Interviewer: Which surface of the target does this binder cover?

Designer: The target is a HEPN domain-containing protein from Nitrospirota. The binder, a helical miniprotein of 81 residues, lies across a patch of loops and helices that mixes aromatic, aliphatic and charged side chains. All structures and binding effects here are computed predictions, not measurements.

Interviewer: The target sequence is: MTVRPKDEDLVRAWVLKADHDLLNIENNLAAREIPWDTVCFHAQQCGEKYLKALLVSRHIDPPKIHDLTELYALLPDGLLTDFNARLLEELNPYSIEGRYPGVWEPVEQGEALRAVEAAKTIRQVIRRVLPSHCLV

The starting binder is: MSPEFLAAVAAMDEGELIALFFYLYGRNRADLYLDILEGFKGDPEALRHFEDSYESFKRRHPDVAARLDAQMAEKRAERGQ

This is the structural model for those sequences.
């Protein structure tokens, strides 16, 4: 895969920001009172930013959307082998859940940890196809 | 239904509403979809926007939407609707 030099910097920037979301998760998990909804938010953001990094690496300008399944649909077919796209459906709710006060049900630990694992899986799969010099 | 929540939903753009529809499916909250429809009965513009966004969701995510449609049908039957 060939990435233009200008896009390489942008891919690295997206990867860095995505890994900051993972760092935020790790920091929140070490807290005395864990905000599970915030953990899920960062899990969705990590996945989103990795998808945007991959889009940039393929010379596709990522739209300003949070829908992970739509971002994924913009990628060439077959780019991510053995990838379970249902993980994207599982994370999509967290882009809106908790952003507004109201009727949202509390996020429980088990749910949040599954969201974290989904984000880590997305990260792992995408890092396998990104050029190694774009990874930091 | 909280008026604050209905006002928030009315203000959501299509992308935010699509995320809400994923939430409704994932948390088995098809009841909330029906409650929002009821809440918008006096607001045709909000109702139209909400329903148009759901039609867009169905076009973009037909498999998830079919599953949510099935959940909604289940909730309607429970309510006798």
């Amino acid at each position: 895969m060939t990435v233009r030099p200008k896009d390489e910097d942008l891919v690295r920037a997206w990867v860095l920001k995505a890994d900051h979301d993972l760092l935020n998760i790790e920091n929140n998990l070490a807290a005395r009172e864990i905000p599970w909804d915030t953990v899920c938010f960062h899990a969705q953001q990590c996945g989103e930013k990795y998808l945007k990094a991959l889009l940039v690496s393929r010379h596709i300008d990522p739209p300003k959307i949070h829908d992970l399944t739509e971002l994924y649909a913009l990628l060439p077919d077959g780019l991510l082998t053995d990838f379970n796209a249902r993980l994207l459906e599982e994370l999509n709710p967290y882009s809106i859940e908790g952003r507004y006060p109201g009727v949202w049900e509390p996020v429980e630990q088990g749910e949040a940890l599954r969201a974290v694992e989904a984000a880590k899986t997305i990260r792992q799969v995408i890092r396998r196809v990104l050029p190694s010099h774009c990874l930091v | 239904m909280s008026p604050e929540f209905l006002a928030a939903v009315a203000a959501m753009d299509e992308g935010e509403l699509i995320a809400l529809f994923f939430y409704l499916y994932g948390r088995n909250r098809a009841d909330l979809y029906l409650d929002i429809l009821e809440g918008f009965k006096g607001d045709p513009e909000a109702l139209r926007h909400f329903e148009d966004s759901y039609e867009s969701f169905k076009r973009r995510h037909p498999d998830v939407a079919a599953r949510l449609d099935a959940q909604m049908a289940e909730k309607r039957a429970e309510r006798g609707q």

What happens on changing the binder's alanine 19 to tryptophan?

Designer: Predicted affinity falls. Ala19, in helix 2, rests against the target's Ile96. The mutant has no reliably modelled pose, so I can only infer that the bulky indole ring does not fit there.

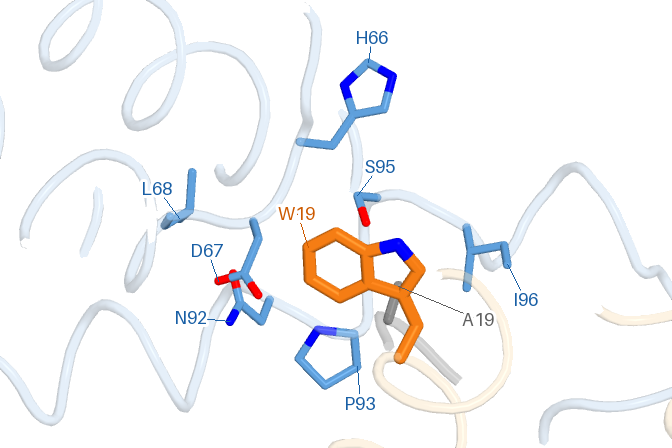
Alanine 19 to tryptophan, with the old side chain gray, the new one orange, and target residues including Pro93 and Ile96 blue. Dashes in these pictures mark polar contacts in a single prediction; the text goes by what most predictions agree on, which may be fewer bonds.

Interviewer: What about leucine 20 to proline with arginine 29 to methionine?

Designer: Predicted affinity falls sharply, and again the pose is uncertain. In the starting binder, Leu20 touches the target's Trp104, and the loop residue Arg29 pairs with target Glu105. Proline may distort helix 2, and methionine cannot form a salt bridge, but their effects cannot be separated.

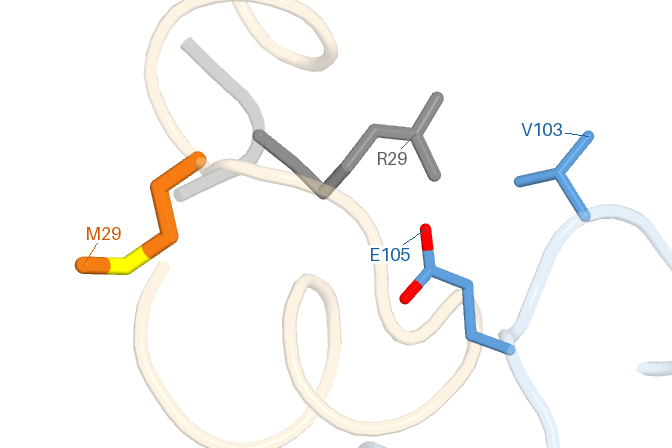
Arginine 29 to methionine, overlaid on the earlier pose, beside target Val103 and Glu105.

Interviewer: And phenylalanine 5 to alanine?

Designer: Predicted affinity rises, making this mutant the current lead. Phe5, in helix 1, lies against the target's Val103 and Trp104, whereas alanine only grazes Gly102 and Val103. Some other contacts go, including binder Arg27's salt bridge to target Glu97, but binder Val9 now reaches target Val103. Removing the ring may let helix 1 settle better.

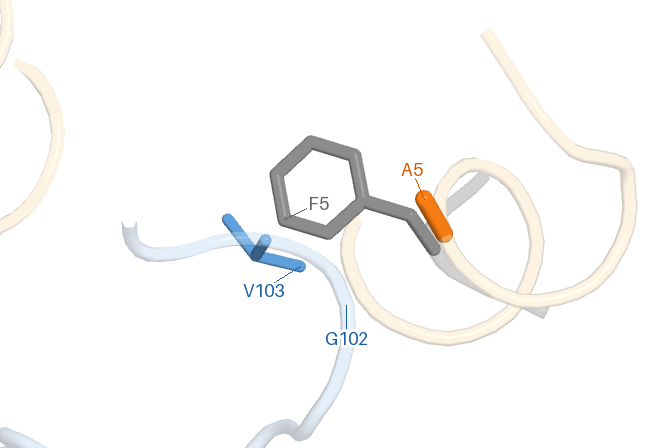
Phenylalanine 5 to alanine near target Gly102 and Val103, with the old binder overlaid on the new pose.

Interviewer: With Ala5 carried forward, how does tyrosine 23 to arginine fare?

Designer: Its predicted affinity falls. Tyr23, in helix 2, nestles against the target's Pro93 and Trp104 and hydrogen-bonds to the backbone of its Glu105. Arginine keeps the packing and trades that bond for a salt bridge to target Glu97. This seems a poor exchange, even though binder Arg27 picks up a bond to the same backbone.

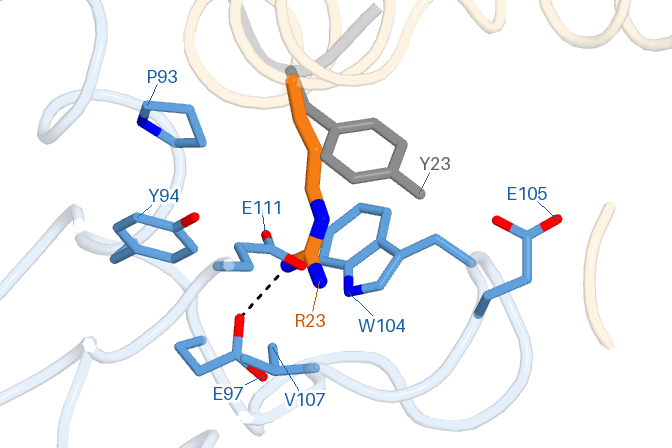
Tyrosine 23 to arginine among target Pro93, Glu97, Trp104 and Glu105.

Interviewer: What about tyrosine 23 to phenylalanine?

Designer: Predicted affinity falls here too. The ring still meets the target's Pro93 and Trp104, but without the hydroxyl it cannot bond to the Glu105 backbone. So small a difference suggests that the hydrogen bond itself matters.

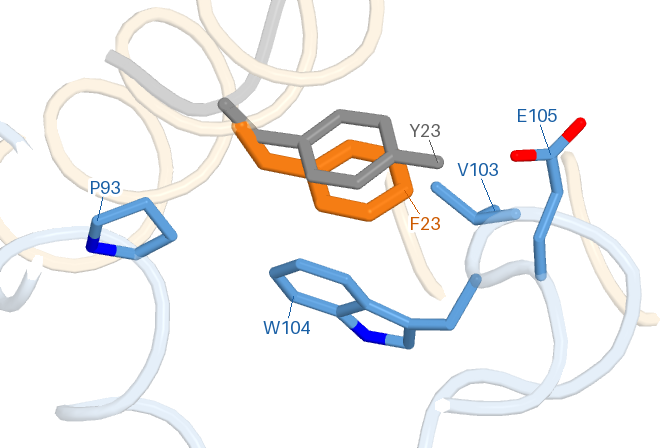
Tyrosine 23 to phenylalanine beside target Pro93, Trp104 and Glu105.

Interviewer: And valine 9 to phenylalanine?

Designer: The mutant's predicted affinity falls. Either side chain reaches from helix 1 to the target's Val103, so the ring finds no new partner. The contacts do not explain the loss.

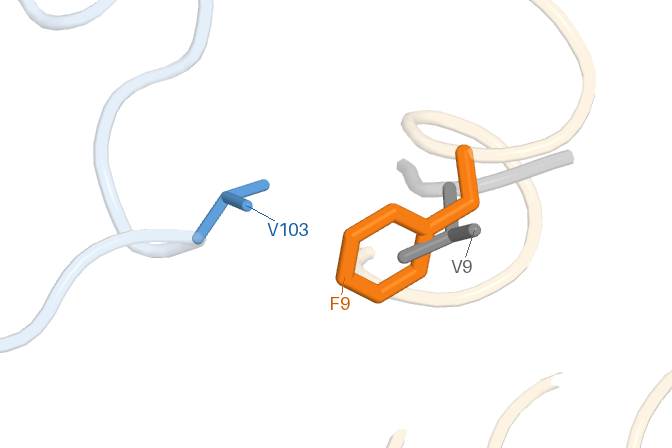
Valine 9 to phenylalanine next to target Val103.

Interviewer: What comes of alanine 8 to leucine plus tyrosine 23 to histidine?

Designer: A fall in predicted affinity. In helix 1, Leu8 keeps alanine's contact with target Tyr100 and adds Val103. His23 preserves tyrosine's packing but loses the bond to target Glu105, whose backbone binder Arg27 takes up. Binder Val64 also leaves target Glu89. The result fits the other Tyr23 mutants, though leucine may contribute.

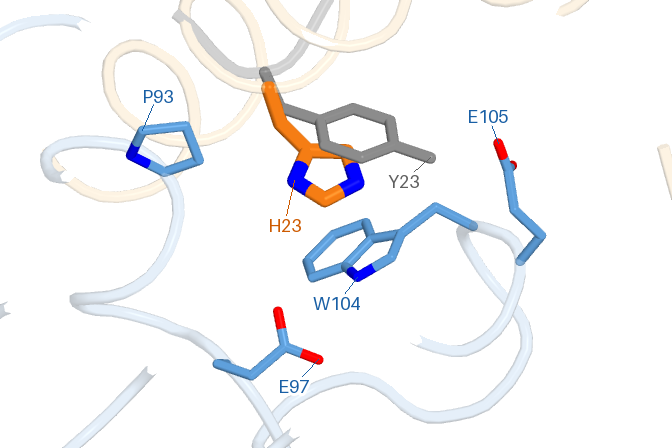
Tyrosine 23 to histidine with target Pro93, Glu97, Trp104 and Glu105.

Interviewer: How about glutamate 16 to methionine with tyrosine 25 to methionine?

Designer: Predicted affinity rises, and both helix 2 changes enter the current lead. Glu16 touches the target's Ile96, pairs with its Arg99, and both packs and hydrogen-bonds with its Tyr100. Met16 keeps only Ile96. Tyr25 skims target Arg86 and Glu89, and Met25 skims only the latter. Meanwhile binder Met12 gains target Trp104. A nonpolar neighbor may suit Ile96 better, but neither change can take the credit alone.

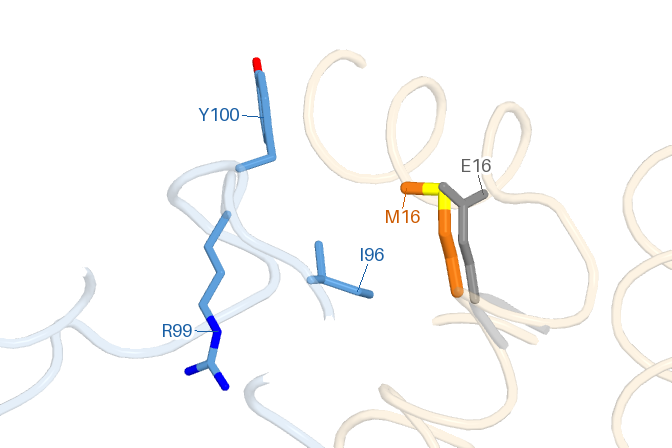
Glutamate 16 to methionine near target Ile96, Arg99 and Tyr100.

Interviewer: What does valine 64 to tyrosine do?

Designer: Predicted affinity falls steeply. Both side chains sit in helix 5 against the target's Glu89, but in the mutant, binder Arg67 stops packing against target Arg86. The ring may crowd this edge, although the contacts hardly account for so large an effect.

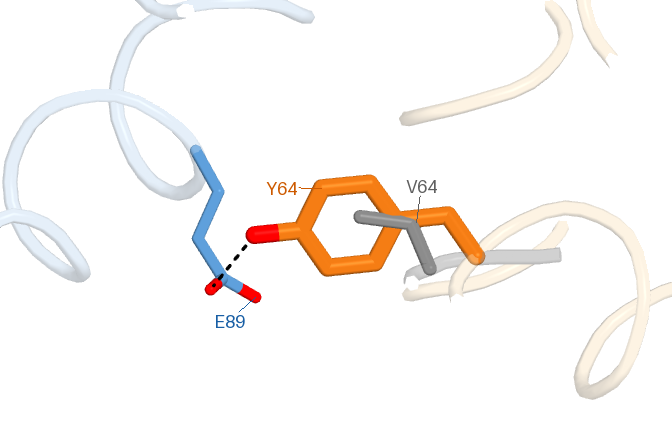
Valine 64 to tyrosine beside target Glu89.

Interviewer: And alanine 5 to threonine with alanine 19 to serine?

Designer: There is a large fall in predicted affinity. Thr5 presses on the target's Gly102 and Val103 and hydrogen-bonds to its Pro101 backbone. Ser19 keeps target Ile96 and adds a bond to Ser95. However, binder Val9 loses target Val103. Polar groups must shed water to enter an interface, and the new bonds may not repay that cost. Either change could be responsible.

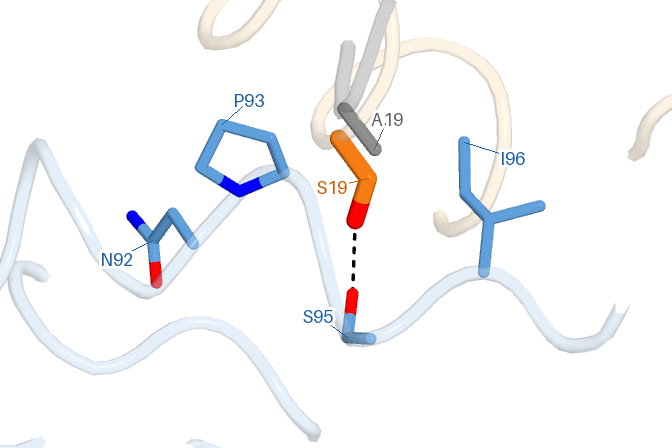
Alanine 19 to serine among target Asn92, Pro93, Ser95 and Ile96.

Interviewer: What about isoleucine 18 to threonine?

Designer: Predicted affinity rises, so Thr18 joins the current lead. Before and after, this helix 2 position only brushes the target's Asp67. Its neighbor Ala19 gains contact with target Pro93, so the benefit may come indirectly from how the helix sits.

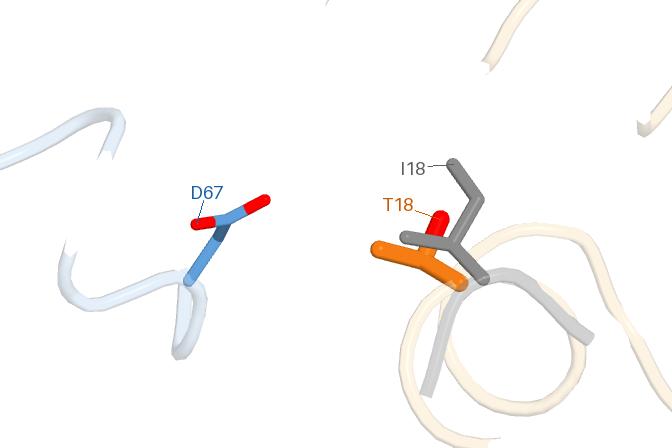
Isoleucine 18 to threonine near target Asp67.

Interviewer: How does histidine 61 to phenylalanine turn out?

Designer: Predicted affinity falls a long way. From a binder loop, His61 hydrogen-bonds to the target's Asp67 and Thr69 while leaning on Thr69 and Glu70. Phenylalanine retains the packing but has no ring nitrogens to make those bonds, which probably explains the loss. Binder Arg27 also loses a salt bridge to target Glu105.

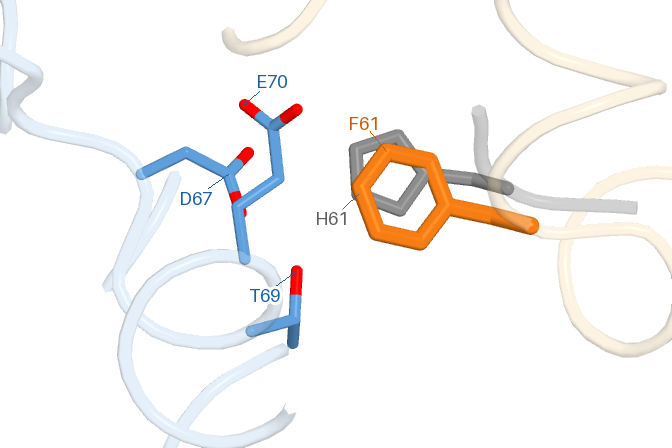
Histidine 61 to phenylalanine with target Asp67, Thr69 and Glu70.

Interviewer: And tyrosine 23 to lysine?

Designer: Predicted affinity falls sharply. Like arginine, lysine touches the target's Pro93 and Trp104 and pairs with its Glu97, but misses the Glu105 backbone. Binder Val9, Phe22 and Arg27 lose contacts as well. Charge again seems no substitute for tyrosine's ring and hydroxyl.

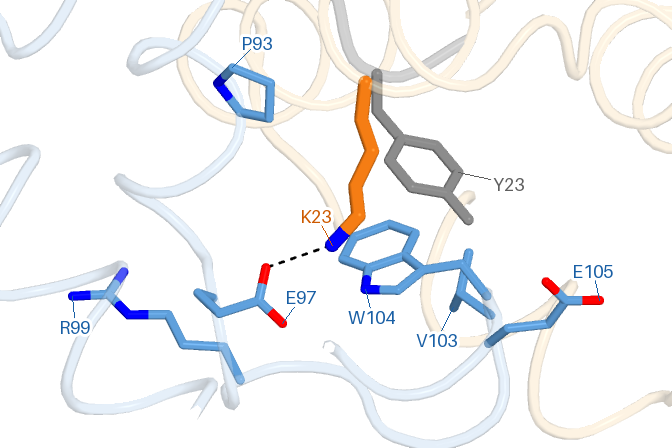
Tyrosine 23 to lysine among target Pro93, Glu97, Trp104 and Glu105.

Interviewer: What follows from methionine 12 to tryptophan with arginine 67 to serine?

Designer: A steep fall in predicted affinity. In its loop, Trp12 keeps methionine's contact with target Trp104 and adds Val103, which binder Val9 loses. In helix 5, Ser67 escapes the like charge of target Arg86 but gives up the salt bridge to Glu89. Binder His61 also loses its bond to target Thr69. Crowding, the missing charge pair or both could be at work.

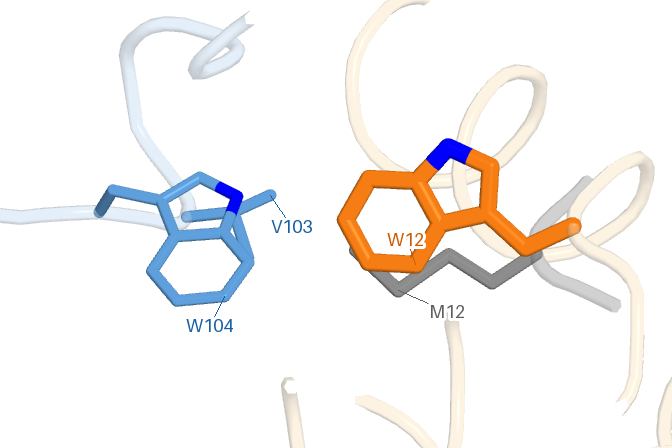
Methionine 12 to tryptophan beside target Val103 and Trp104.

Interviewer: What about alanine 5 to phenylalanine at this stage?

Designer: Predicted affinity falls greatly. The restored ring again meets the target's Val103 and Trp104, while binder Val9 and Met12 lose those respective partners and Ala19 leaves target Pro93. Despite gains elsewhere, Phe5 appears to displace more useful packing, in agreement with the earlier change to alanine.

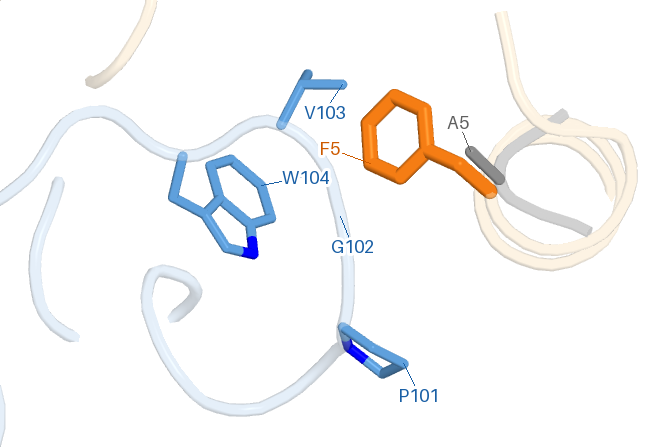
Alanine 5 to phenylalanine near target Val103 and Trp104, with the old binder overlaid on the new pose.

Interviewer: And methionine 16 to arginine with arginine 27 to valine?

Designer: This pair's predicted affinity falls. Arg16 still touches the target's Ile96, but Val27, in helix 2, cannot replace arginine's salt bridges to target Glu105 and Glu111. Binder Met12 also loses target Trp104. The missing bridges are a plausible cause, though neither change is isolated.

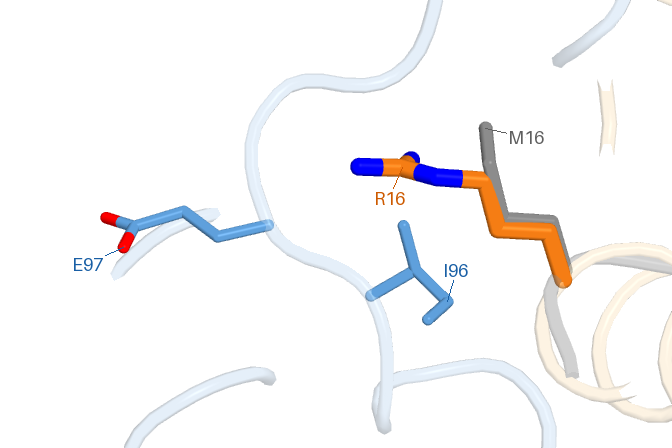
Methionine 16 to arginine next to target Ile96 and Glu97.

Interviewer: What does leucine 32 to serine do?

Designer: Predicted affinity holds about level, and the current lead keeps leucine. Leu32, in helix 3, only grazes the target's Val103, and serine makes no lasting contact. Binder Met12 loses target Trp104 without evident cost. Position 32 looks peripheral.

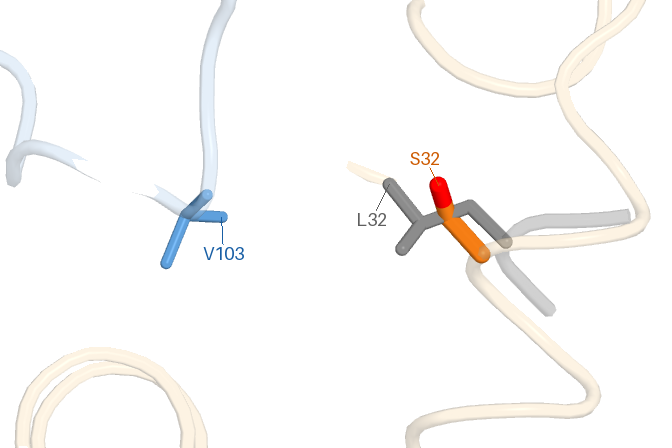
Leucine 32 to serine near target Val103.

Interviewer: How about phenylalanine 22 to asparagine?

Designer: Predicted affinity falls heavily. From helix 2, Phe22 spans the target's Thr69, Glu89, Asn92 and Pro93. Asparagine retains only Asn92 and adds a hydrogen bond to target Asp67, and the binder shifts position. The broad ring probably anchors the pose.

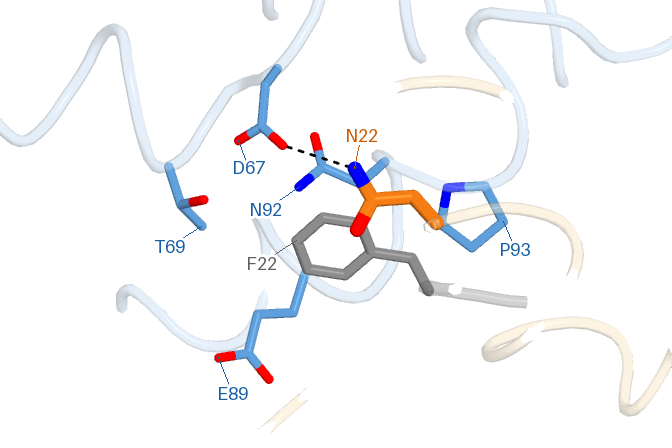
Phenylalanine 22 to asparagine among target Asp67, Thr69, Glu89, Asn92 and Pro93.

Interviewer: And phenylalanine 22 to methionine with arginine 67 to lysine?

Designer: Predicted affinity falls sharply, with no dependable pose from which to read new contacts. Methionine is nonpolar but lacks Phe22's flat face, and lysine is positive but may meet target Glu89 differently. Either difference could matter.

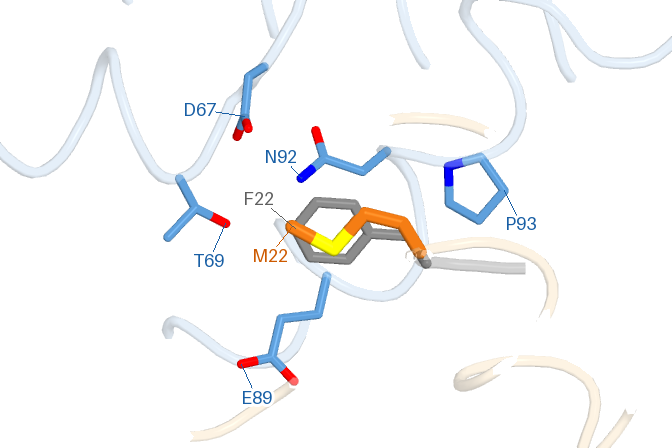
Phenylalanine 22 to methionine with target Thr69, Glu89, Asn92 and Pro93.

Interviewer: Which design comes out best overall?

Designer: The one combining phenylalanine 5 to alanine, glutamate 16 to methionine, isoleucine 18 to threonine and tyrosine 25 to methionine. Its predicted affinity is far above the starting binder's, and its interface is modelled with confidence.

Its sequence is: MSPEALAAVAAMDEGMLTALFFYLMGRNRADLYLDILEGFKGDPEALRHFEDSYESFKRRHPDVAARLDAQMAEKRAERGQ

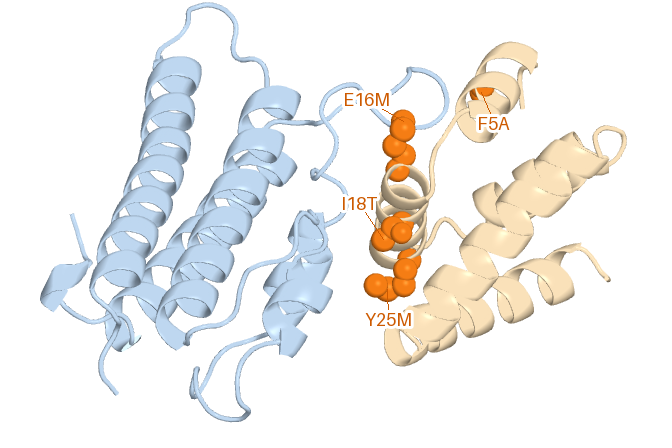
The final complex, with the target pale blue, the binder pale orange and the changed side chains as orange spheres.

Interviewer: So what does this target want from a binder?

Designer: The predictions favor an aromatic center on helix 2: Phe22 spread across the target's Thr69, Glu89, Asn92 and Pro93, and Tyr23 against its Pro93 and Trp104, with a hydroxyl for the Glu105 backbone. They also favor a hydrogen-bonding ring, His61, facing target Asp67 and Thr69. Around these, binder Arg27, Arg29, Arg60 and Arg67 pair with target glutamates, although no mutant isolates their contributions.

Elsewhere on the binder, they favor alanine at 5 and 19, valine at 9 and 64, threonine at 18, and methionines at 16 and 25 taken together. They argue against large rings at 5, 9, 19 or 64, and probably against proline within helix 2. Above all, they discourage trading the contacts of Phe22, Tyr23 or His61 for new ones nearby.